Side-chain preferences of an antibody Fv modelled against a Microbacterium tail assembly chaperone

The surface that the binder covers on the Microbacterium tail assembly chaperone is largely helical. Aliphatic and aromatic side chains form a hydrophobic patch, accompanied by acidic residues and a short polar loop. The binder is an antibody Fv with a heavy chain (HC) and a light chain (LC). All structures and outcomes are computed rather than measured, with each effect drawn from a comparison of predicted interfaces.

Target sequence: MAARNTTPKPNADAAPEYDFDSWSAEDEAKAIEALKPDIRHIIVEGDFIGRFTNGQTVRLPLNLSVDQIDDLAAESDNPVDQLKKLLTDIAGAEAAADFTRRNLTETMAMAARFFNVFERIAKASLPE

Starting design: VH: EVQLVESGGGLVQPGGSLRLSCAASGFTLSRGLVHWVRQAPGKGLEWVARIFLSSGDTRYADSVKGRFTISADTSKNTAYLQMNSLRAEDTAVYYCAKDLSLLQYGKDLVWGQGTLVTVSS VL: DIQMTQSPSSLSASVGDRVTITCRASQDMSDTESLNIAWYQQKPGKAPKLLIYWLSYLQSGVPSRFSGSGSGTDFTLTISSLQPEDFATYYCQQSRRHIWTFGQGTKVEIK

A model of the two together, with the target as the first chain:
Amino acid sequence: MAARNTTPKPNADAAPEYDFDSWSAEDEAKAIEALKPDIRHIIVEGDFIGRFTNGQTVRLPLNLSVDQIDDLAAESDNPVDQLKKLLTDIAGAEAAADFTRRNLTETMAMAARFFNVFERIAKASLPE
Amino acid sequence: EVQLVESGGGLVQPGGSLRLSCAASGFTLSRGLVHWVRQAPGKGLEWVARIFLSSGDTRYADSVKGRFTISADTSKNTAYLQMNSLRAEDTAVYYCAKDLSLLQYGKDLVWGQGTLVTVSS
Amino acid sequence: DIQMTQSPSSLSASVGDRVTITCRASQDMSDTESLNIAWYQQKPGKAPKLLIYWLSYLQSGVPSRFSGSGSGTDFTLTISSLQPEDFATYYCQQSRRHIWTFGQGTKVEIK
Repeated sequence: MAARNTTPKPNADAAPEYDFDSWSAEDEAKAIEALKPDIRHIIVEGDFIGRFTNGQTVRLPLNLSVDQIDDLAAESDNPVDQLKKLLTDIAGAEAAADFTRRNLTETMAMAARFFNVFERIAKASLPE
Repeated sequence: EVQLVESGGGLVQPGGSLRLSCAASGFTLSRGLVHWVRQAPGKGLEWVARIFLSSGDTRYADSVKGRFTISADTSKNTAYLQMNSLRAEDTAVYYCAKDLSLLQYGKDLVWGQGTLVTVSS
Repeated sequence: DIQMTQSPSSLSASVGDRVTITCRASQDMSDTESLNIAWYQQKPGKAPKLLIYWLSYLQSGVPSRFSGSGSGTDFTLTISSLQPEDFATYYCQQSRRHIWTFGQGTKVEIK
């Protein structure tokens, strides 16, 4: 019978002993929450300014035209590709490439923040 | 209340035609995507068609291409599925679905209750 | 188009069990294409209900016991602790280029 060592030996050169068998759904949810990228945004003069985890920023207009919205929706299947398309159009291919070189978790979080702000503005402006 | 209601289903002979309606209430069918999805009795979900409302751009599953036409009339707040040359394998409950998001598609879907189409002699 | 092959077709499990359902895409999906993966729940006589969108994002009102993951060709829905209300059929779906393809479904039954 293999005894599970629940009292790890304390020393500086101890190999880590992972407890795969006790990993719960609650543990996983907490770990995933802690891995969410620490990004922020502000709104300045009608623009969304997003800050990535490394402190670099992106500035995106919130005053998109109906045609721009329709073009983004038609061409791109997800918020990351939509934001890449928007960046290509307003700041050129190098800015878009810089955005997509970042890890997907960070690019998705930034795109979701931008489009969430945009949709909140549009919903506040919708007629009954 | 945000709602989609399908209608127009029924019994039809092979080779016949039906037009299904998907009426929206609580929001305006002016932008974005409408999808039709069907489910044969005891079977899984099968995507049928979609339309981009603003452009009129359409796509169809291979199983219905050339026989079915998706359309919309924004003045009636209603989408349609015209089904021609119906076959027994088209027998299914037909659902319409709309994403309520402006750009974040895949996120906030509303589905109708479905309408049954039976294709049988 | 991308075909989605779902397994198992059905399973029986007890309340409290961890349930795992898998889907395999017929083509390798890039990291951004994997964002086009969603999971639906359907109960008899009802329209499908969206559970997970953009691979791993939980729809509002869906309990945290549901989670989605995967990359490349292999995608997974996990129910961490099955509840009585989770009896249903589950479908994976891809939505690339706004063309939907569903897996064939997995019926979850209680023992």

Numbering runs sequentially along each chain, and residues without an HC or LC prefix belong to the target. Each variant is made from and compared with the baseline, the best design so far.

The first variant, LC S34G, removes a CDR-L1 side chain that has no stable contact with the target. The edit greatly weakens predicted binding and is dropped. The variant cannot be placed reliably on the target, so contacts do not explain the loss, although glycine may make the loop too flexible.

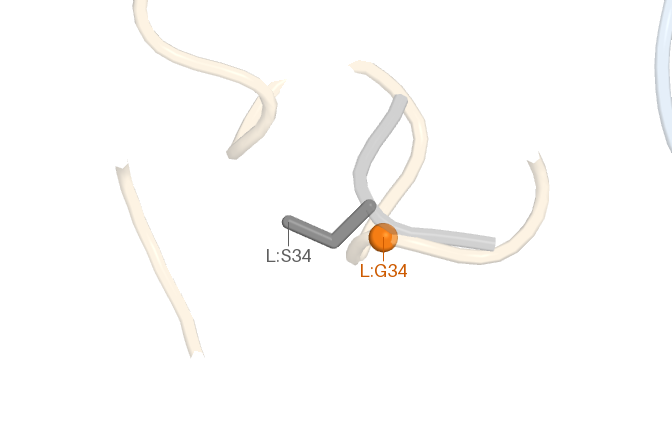
LC S34G is overlaid on the earlier design's pose, with the old side chain in gray and the new residue in orange; target residues, blue in close-ups, are too distant to appear here. Throughout, dashed lines are the polar contacts of just the one model drawn; the discussion ignores those that don't recur across predictions.

LC I37L exchanges an isoleucine of the same loop, also without a lasting target contact, for its isomer. With this edit, the binder is expected to bind about as tightly, and the baseline stands. Leucine likewise fails to engage the target, so moving the branch point presumably matters little.

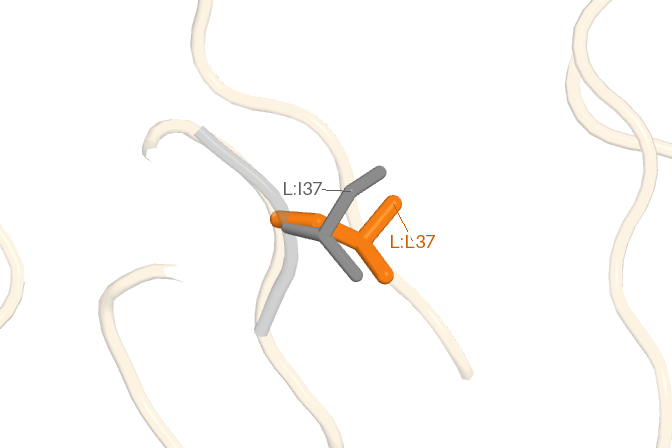
LC I37L is shown with no target residue near enough to draw.

HC Y105G removes a CDR-H3 ring that rests against Ala73. Per the model, the edit enhances recognition of the target, and the variant becomes the baseline. The glycine forms a main-chain hydrogen bond with the backbone of Asp77. HC Gln104 now meets Pro79 and takes over from HC Leu103 in bonding through its backbone to Gln82. Removing the ring may let the loop settle closer, apparently outweighing a lost hydrogen bond from LC Arg97 to Asp77 and the approach of HC Asp99 to the like-charged Asp77.

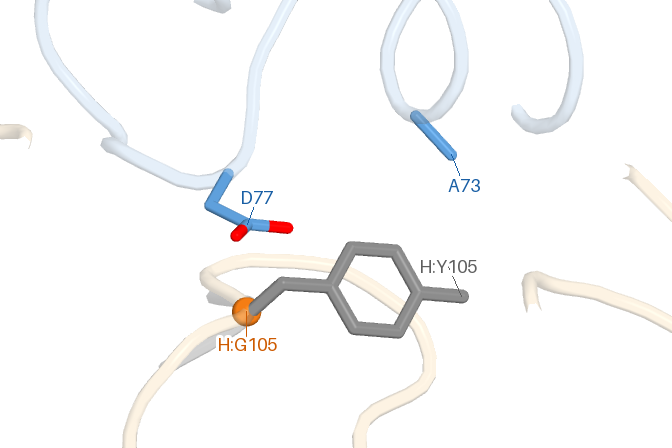
HC Y105G is shown with target residues Ala73 and Asp77.

LC L35Y enlarges a CDR-L1 leucine that lies against Asn78, Val80, Leu104 and Met108. Applied to this binder, the edit is predicted to be highly detrimental, and it is set aside. No dependable pose emerges. A plausible reading is that this mostly hydrophobic niche fits leucine but cannot house a longer, rigid ring with a polar tip.

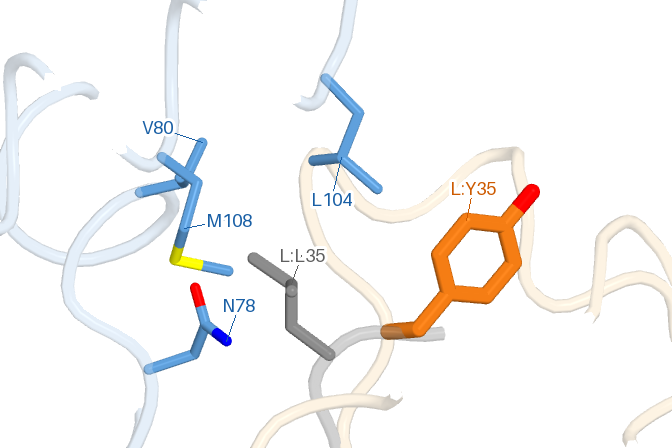
LC L35Y appears beside target residues Asn78, Val80, Leu104 and Met108.

HC R31Y replaces the CDR-H1 arginine that forms a salt bridge with Asp70. The edit sharply weakens modelled binding, leaving the baseline unchanged. Tyrosine finds no steady partner, and HC Gln104 loses hydrogen bonds to Gln82 and Asn116. The likely cause is the loss of a positive charge facing an acidic helix.

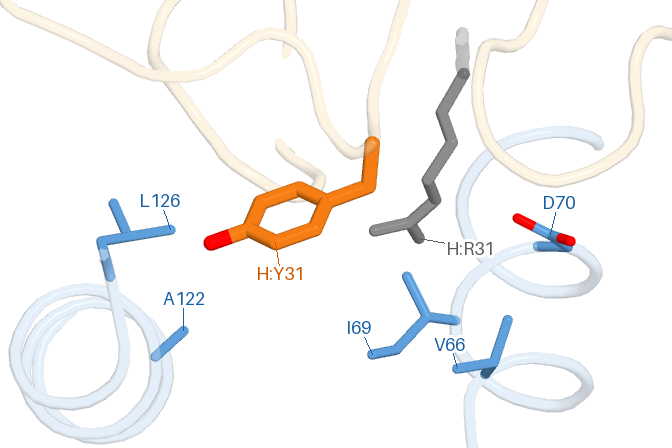
HC R31Y is shown with target residues including Val66, Ile69 and Asp70.

HC F52Y adds a hydroxyl to the CDR-H2 ring that covers Ala73 and Ala74. With it, the binder is expected to bind less tightly, so phenylalanine stays. Tyrosine keeps both alanine contacts and adds a hydrogen bond to the backbone of Asp70, so the contacts alone do not explain the result. The new bond may fail to repay the cost of taking the hydroxyl out of water.

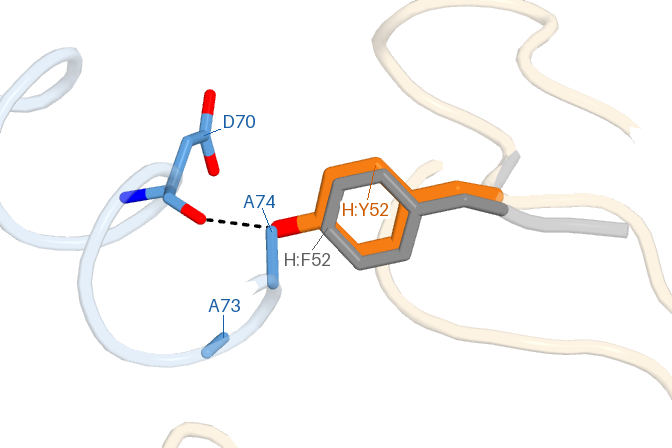
HC F52Y appears with target residues Asp70, Ala73 and Ala74.

HC L103Y alters a CDR-H3 leucine that nestles among Ile69, Leu72, Ala73, Gln82, Phe115 and Phe118 while its backbone bonds to Glu119. Per the model, the edit probably impairs recognition, and it is not kept. Tyrosine retains only the packing against Phe115, and its backbone bonds to Gln82 instead. HC Gln104 also loses its hold on Pro79 and Gln82. The ring seems too bulky for the hydrophobic pocket that leucine fills.

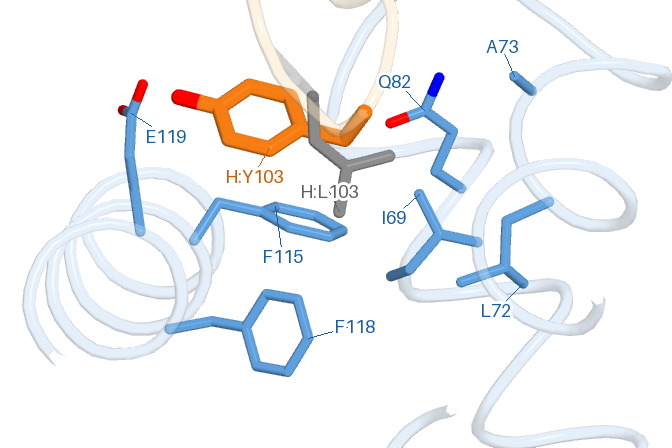
HC L103Y is shown among target residues Ile69, Leu72, Ala73, Gln82, Phe115, Phe118 and Glu119.

LC N36T changes a CDR-L1 asparagine that hydrogen-bonds to Ser76 and Asn78. The edit is predicted to be roughly neutral for binding and is not carried forward. Threonine gives up these bonds and leans on Asp77, while HC Leu102 gains contacts and HC Gln104 loses some. The gains and losses may simply cancel.

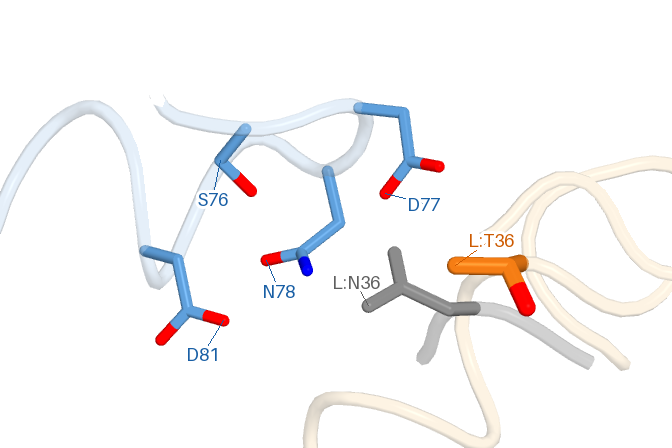
LC N36T appears beside target residues Ser76, Asp77, Asn78 and Asp81.

HC R31L puts an aliphatic side chain in place of the arginine paired with Asp70. The edit greatly weakens predicted binding and is discarded. Leucine only grazes Asp70, and HC Gln104 again loses its bonds to Gln82 and Asn116. Since tyrosine and leucine fare similarly, the position probably depends on the charge and reach of arginine.

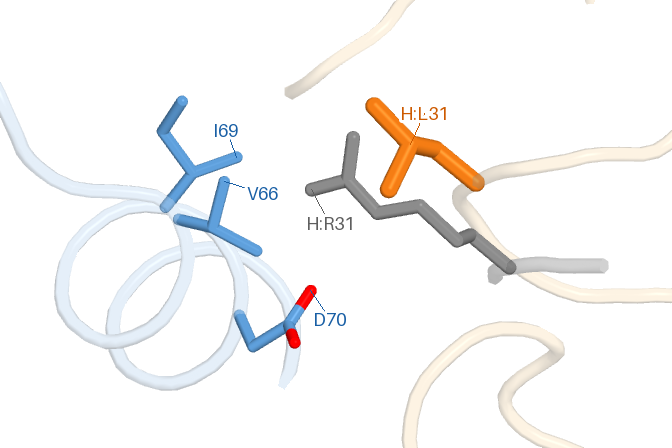
HC R31L is shown with target residues Val66, Ile69 and Asp70.

HC L102K introduces a charge where a CDR-H3 leucine touches Ile69. With this edit, the binder is expected to bind less tightly, and the baseline is retained. Lysine makes no persistent contact, even with the nearby Glu119. It probably sacrifices hydrophobic packing without gaining a salt bridge in return.

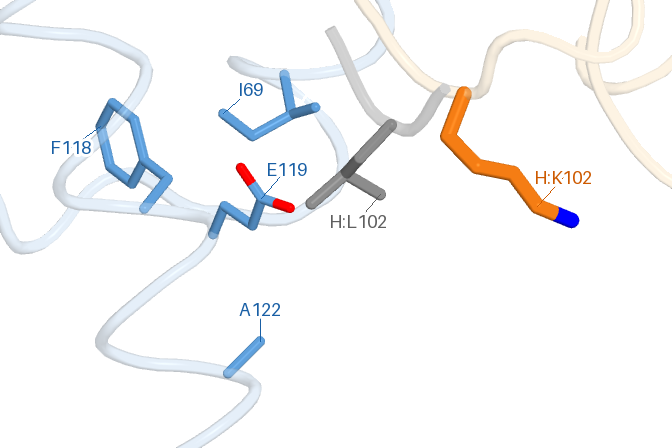
HC L102K appears with target residues Ile69, Phe118, Glu119 and Ala122.

HC Q104A shortens a CDR-H3 glutamine that lies against Pro79 and Phe115, hydrogen-bonds to Asn116, and bonds through its backbone to Gln82. Per the model, the edit enhances recognition, and it joins HC Y105G in the baseline. Alanine preserves everything except the Asn116 bond, and HC Leu102 gains packing against Phe118. The amide thus appears dispensable, and a small nonpolar residue may fit here at a lower cost in desolvation and lost mobility.

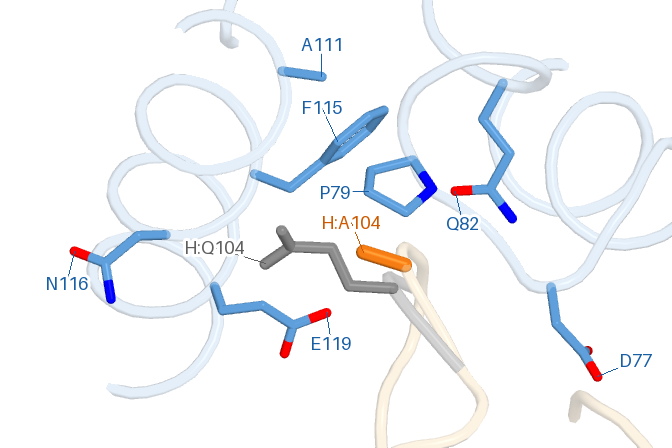
HC Q104A is shown with target residues including Pro79, Gln82, Phe115 and Asn116.

LC M29L replaces a CDR-L1 methionine that has no regular contact with the target. Applied to this binder, the edit is predicted to be about neutral, and methionine remains. Leucine also stays clear of the target, which may explain the tolerance, although HC Leu102 picks up packing against Glu119.

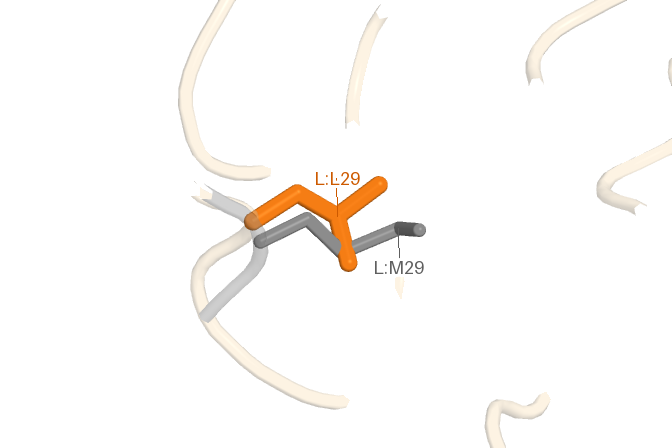
LC M29L is shown with no target residue within drawing range.

LC I37L is now applied to the current baseline, where the isoleucine still lacks a stable target contact. It has essentially no effect on predicted binding and is again left out. Leucine remains uninvolved, and HC Leu102 adds packing against Glu119 without evident benefit. Either isomer seems acceptable in both backgrounds.

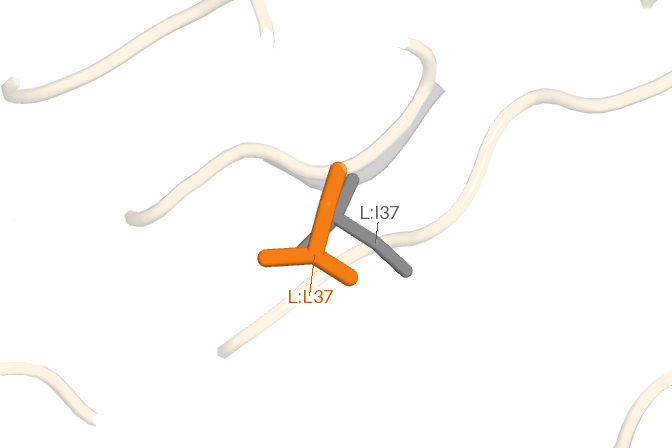
LC I37L is shown in close-up, with no target residue close enough to appear.

HC S54H places a ring where a CDR-H2 serine just brushes Asp70. With this edit, the binder is expected to bind about as tightly, so serine is kept. Histidine lies more fully against Asp70, but HC Arg31 loses contact with Val66 and LC His98 loses a hydrogen bond to Asp77, perhaps offsetting the gain.

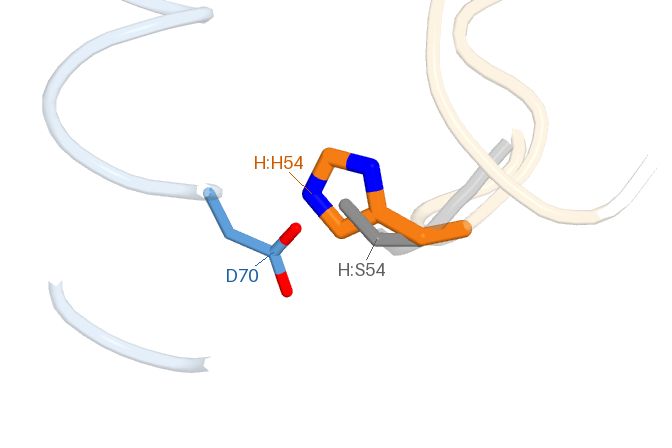
HC S54H appears beside target residue Asp70.

LC Y57V trims a CDR-L2 tyrosine that rests on Met108. Per the model, the edit probably leaves recognition intact, and the baseline stands. Valine no longer holds Met108, and the contact between HC Arg31 and Val66 also disappears, suggesting that both interactions are peripheral.

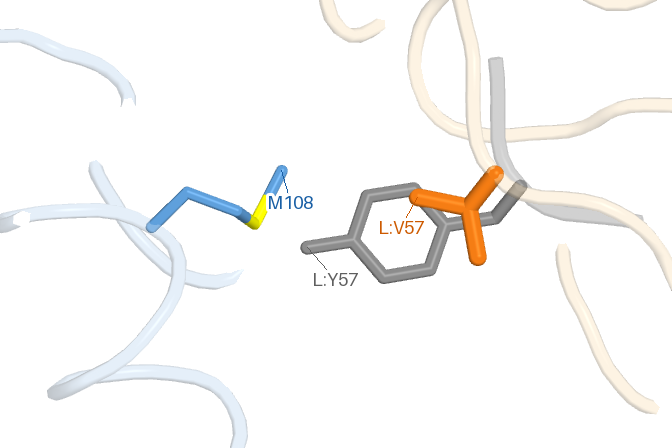
LC Y57V is shown with target residue Met108.

The best design overall is HC Y105G + HC Q104A. It is predicted to bind far better than the starting design, and its interface is modelled with moderate confidence.

Final design: VH: EVQLVESGGGLVQPGGSLRLSCAASGFTLSRGLVHWVRQAPGKGLEWVARIFLSSGDTRYADSVKGRFTISADTSKNTAYLQMNSLRAEDTAVYYCAKDLSLLAGGKDLVWGQGTLVTVSS VL: DIQMTQSPSSLSASVGDRVTITCRASQDMSDTESLNIAWYQQKPGKAPKLLIYWLSYLQSGVPSRFSGSGSGTDFTLTISSLQPEDFATYYCQQSRRHIWTFGQGTKVEIK

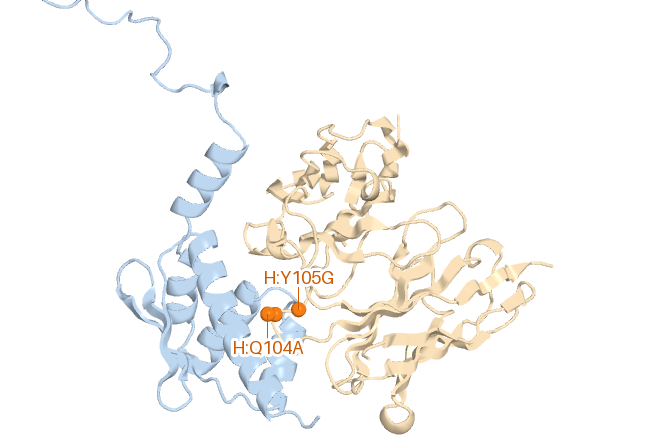
The whole final complex is shown with the target in pale blue, the binder in pale orange, and the HC Q104A and HC Y105G positions as orange spheres.

The predictions favor a binder that sets a compact CDR-H3 into the hydrophobic patch between the target's helices. Leucine at HC 103 fills the pocket lined by Ile69, Leu72, Ala73, Phe115 and Phe118, supported by a nonpolar HC Leu102. Small residues are preferred directly after it, where HC Ala104 and HC Gly105 bond through their backbones to Gln82 and Asp77. On the flanks, the predictions favor arginine at HC 31 against Asp70, phenylalanine at HC 52 over Ala73 and Ala74, and leucine at LC 35 against Val80 and Met108. LC Thr32, LC Trp54 and LC His98 also contact the target, but their preferences are untested.

The changes to avoid, by these predictions, are tyrosine at HC 52, HC 103 or LC 35, an uncharged residue such as tyrosine or leucine at HC 31, lysine at HC 102, and glycine at LC 34. The substitutions tried at HC 54 and at LC 29, 36, 37 and 57 are tolerated but bring no expected gain in binding.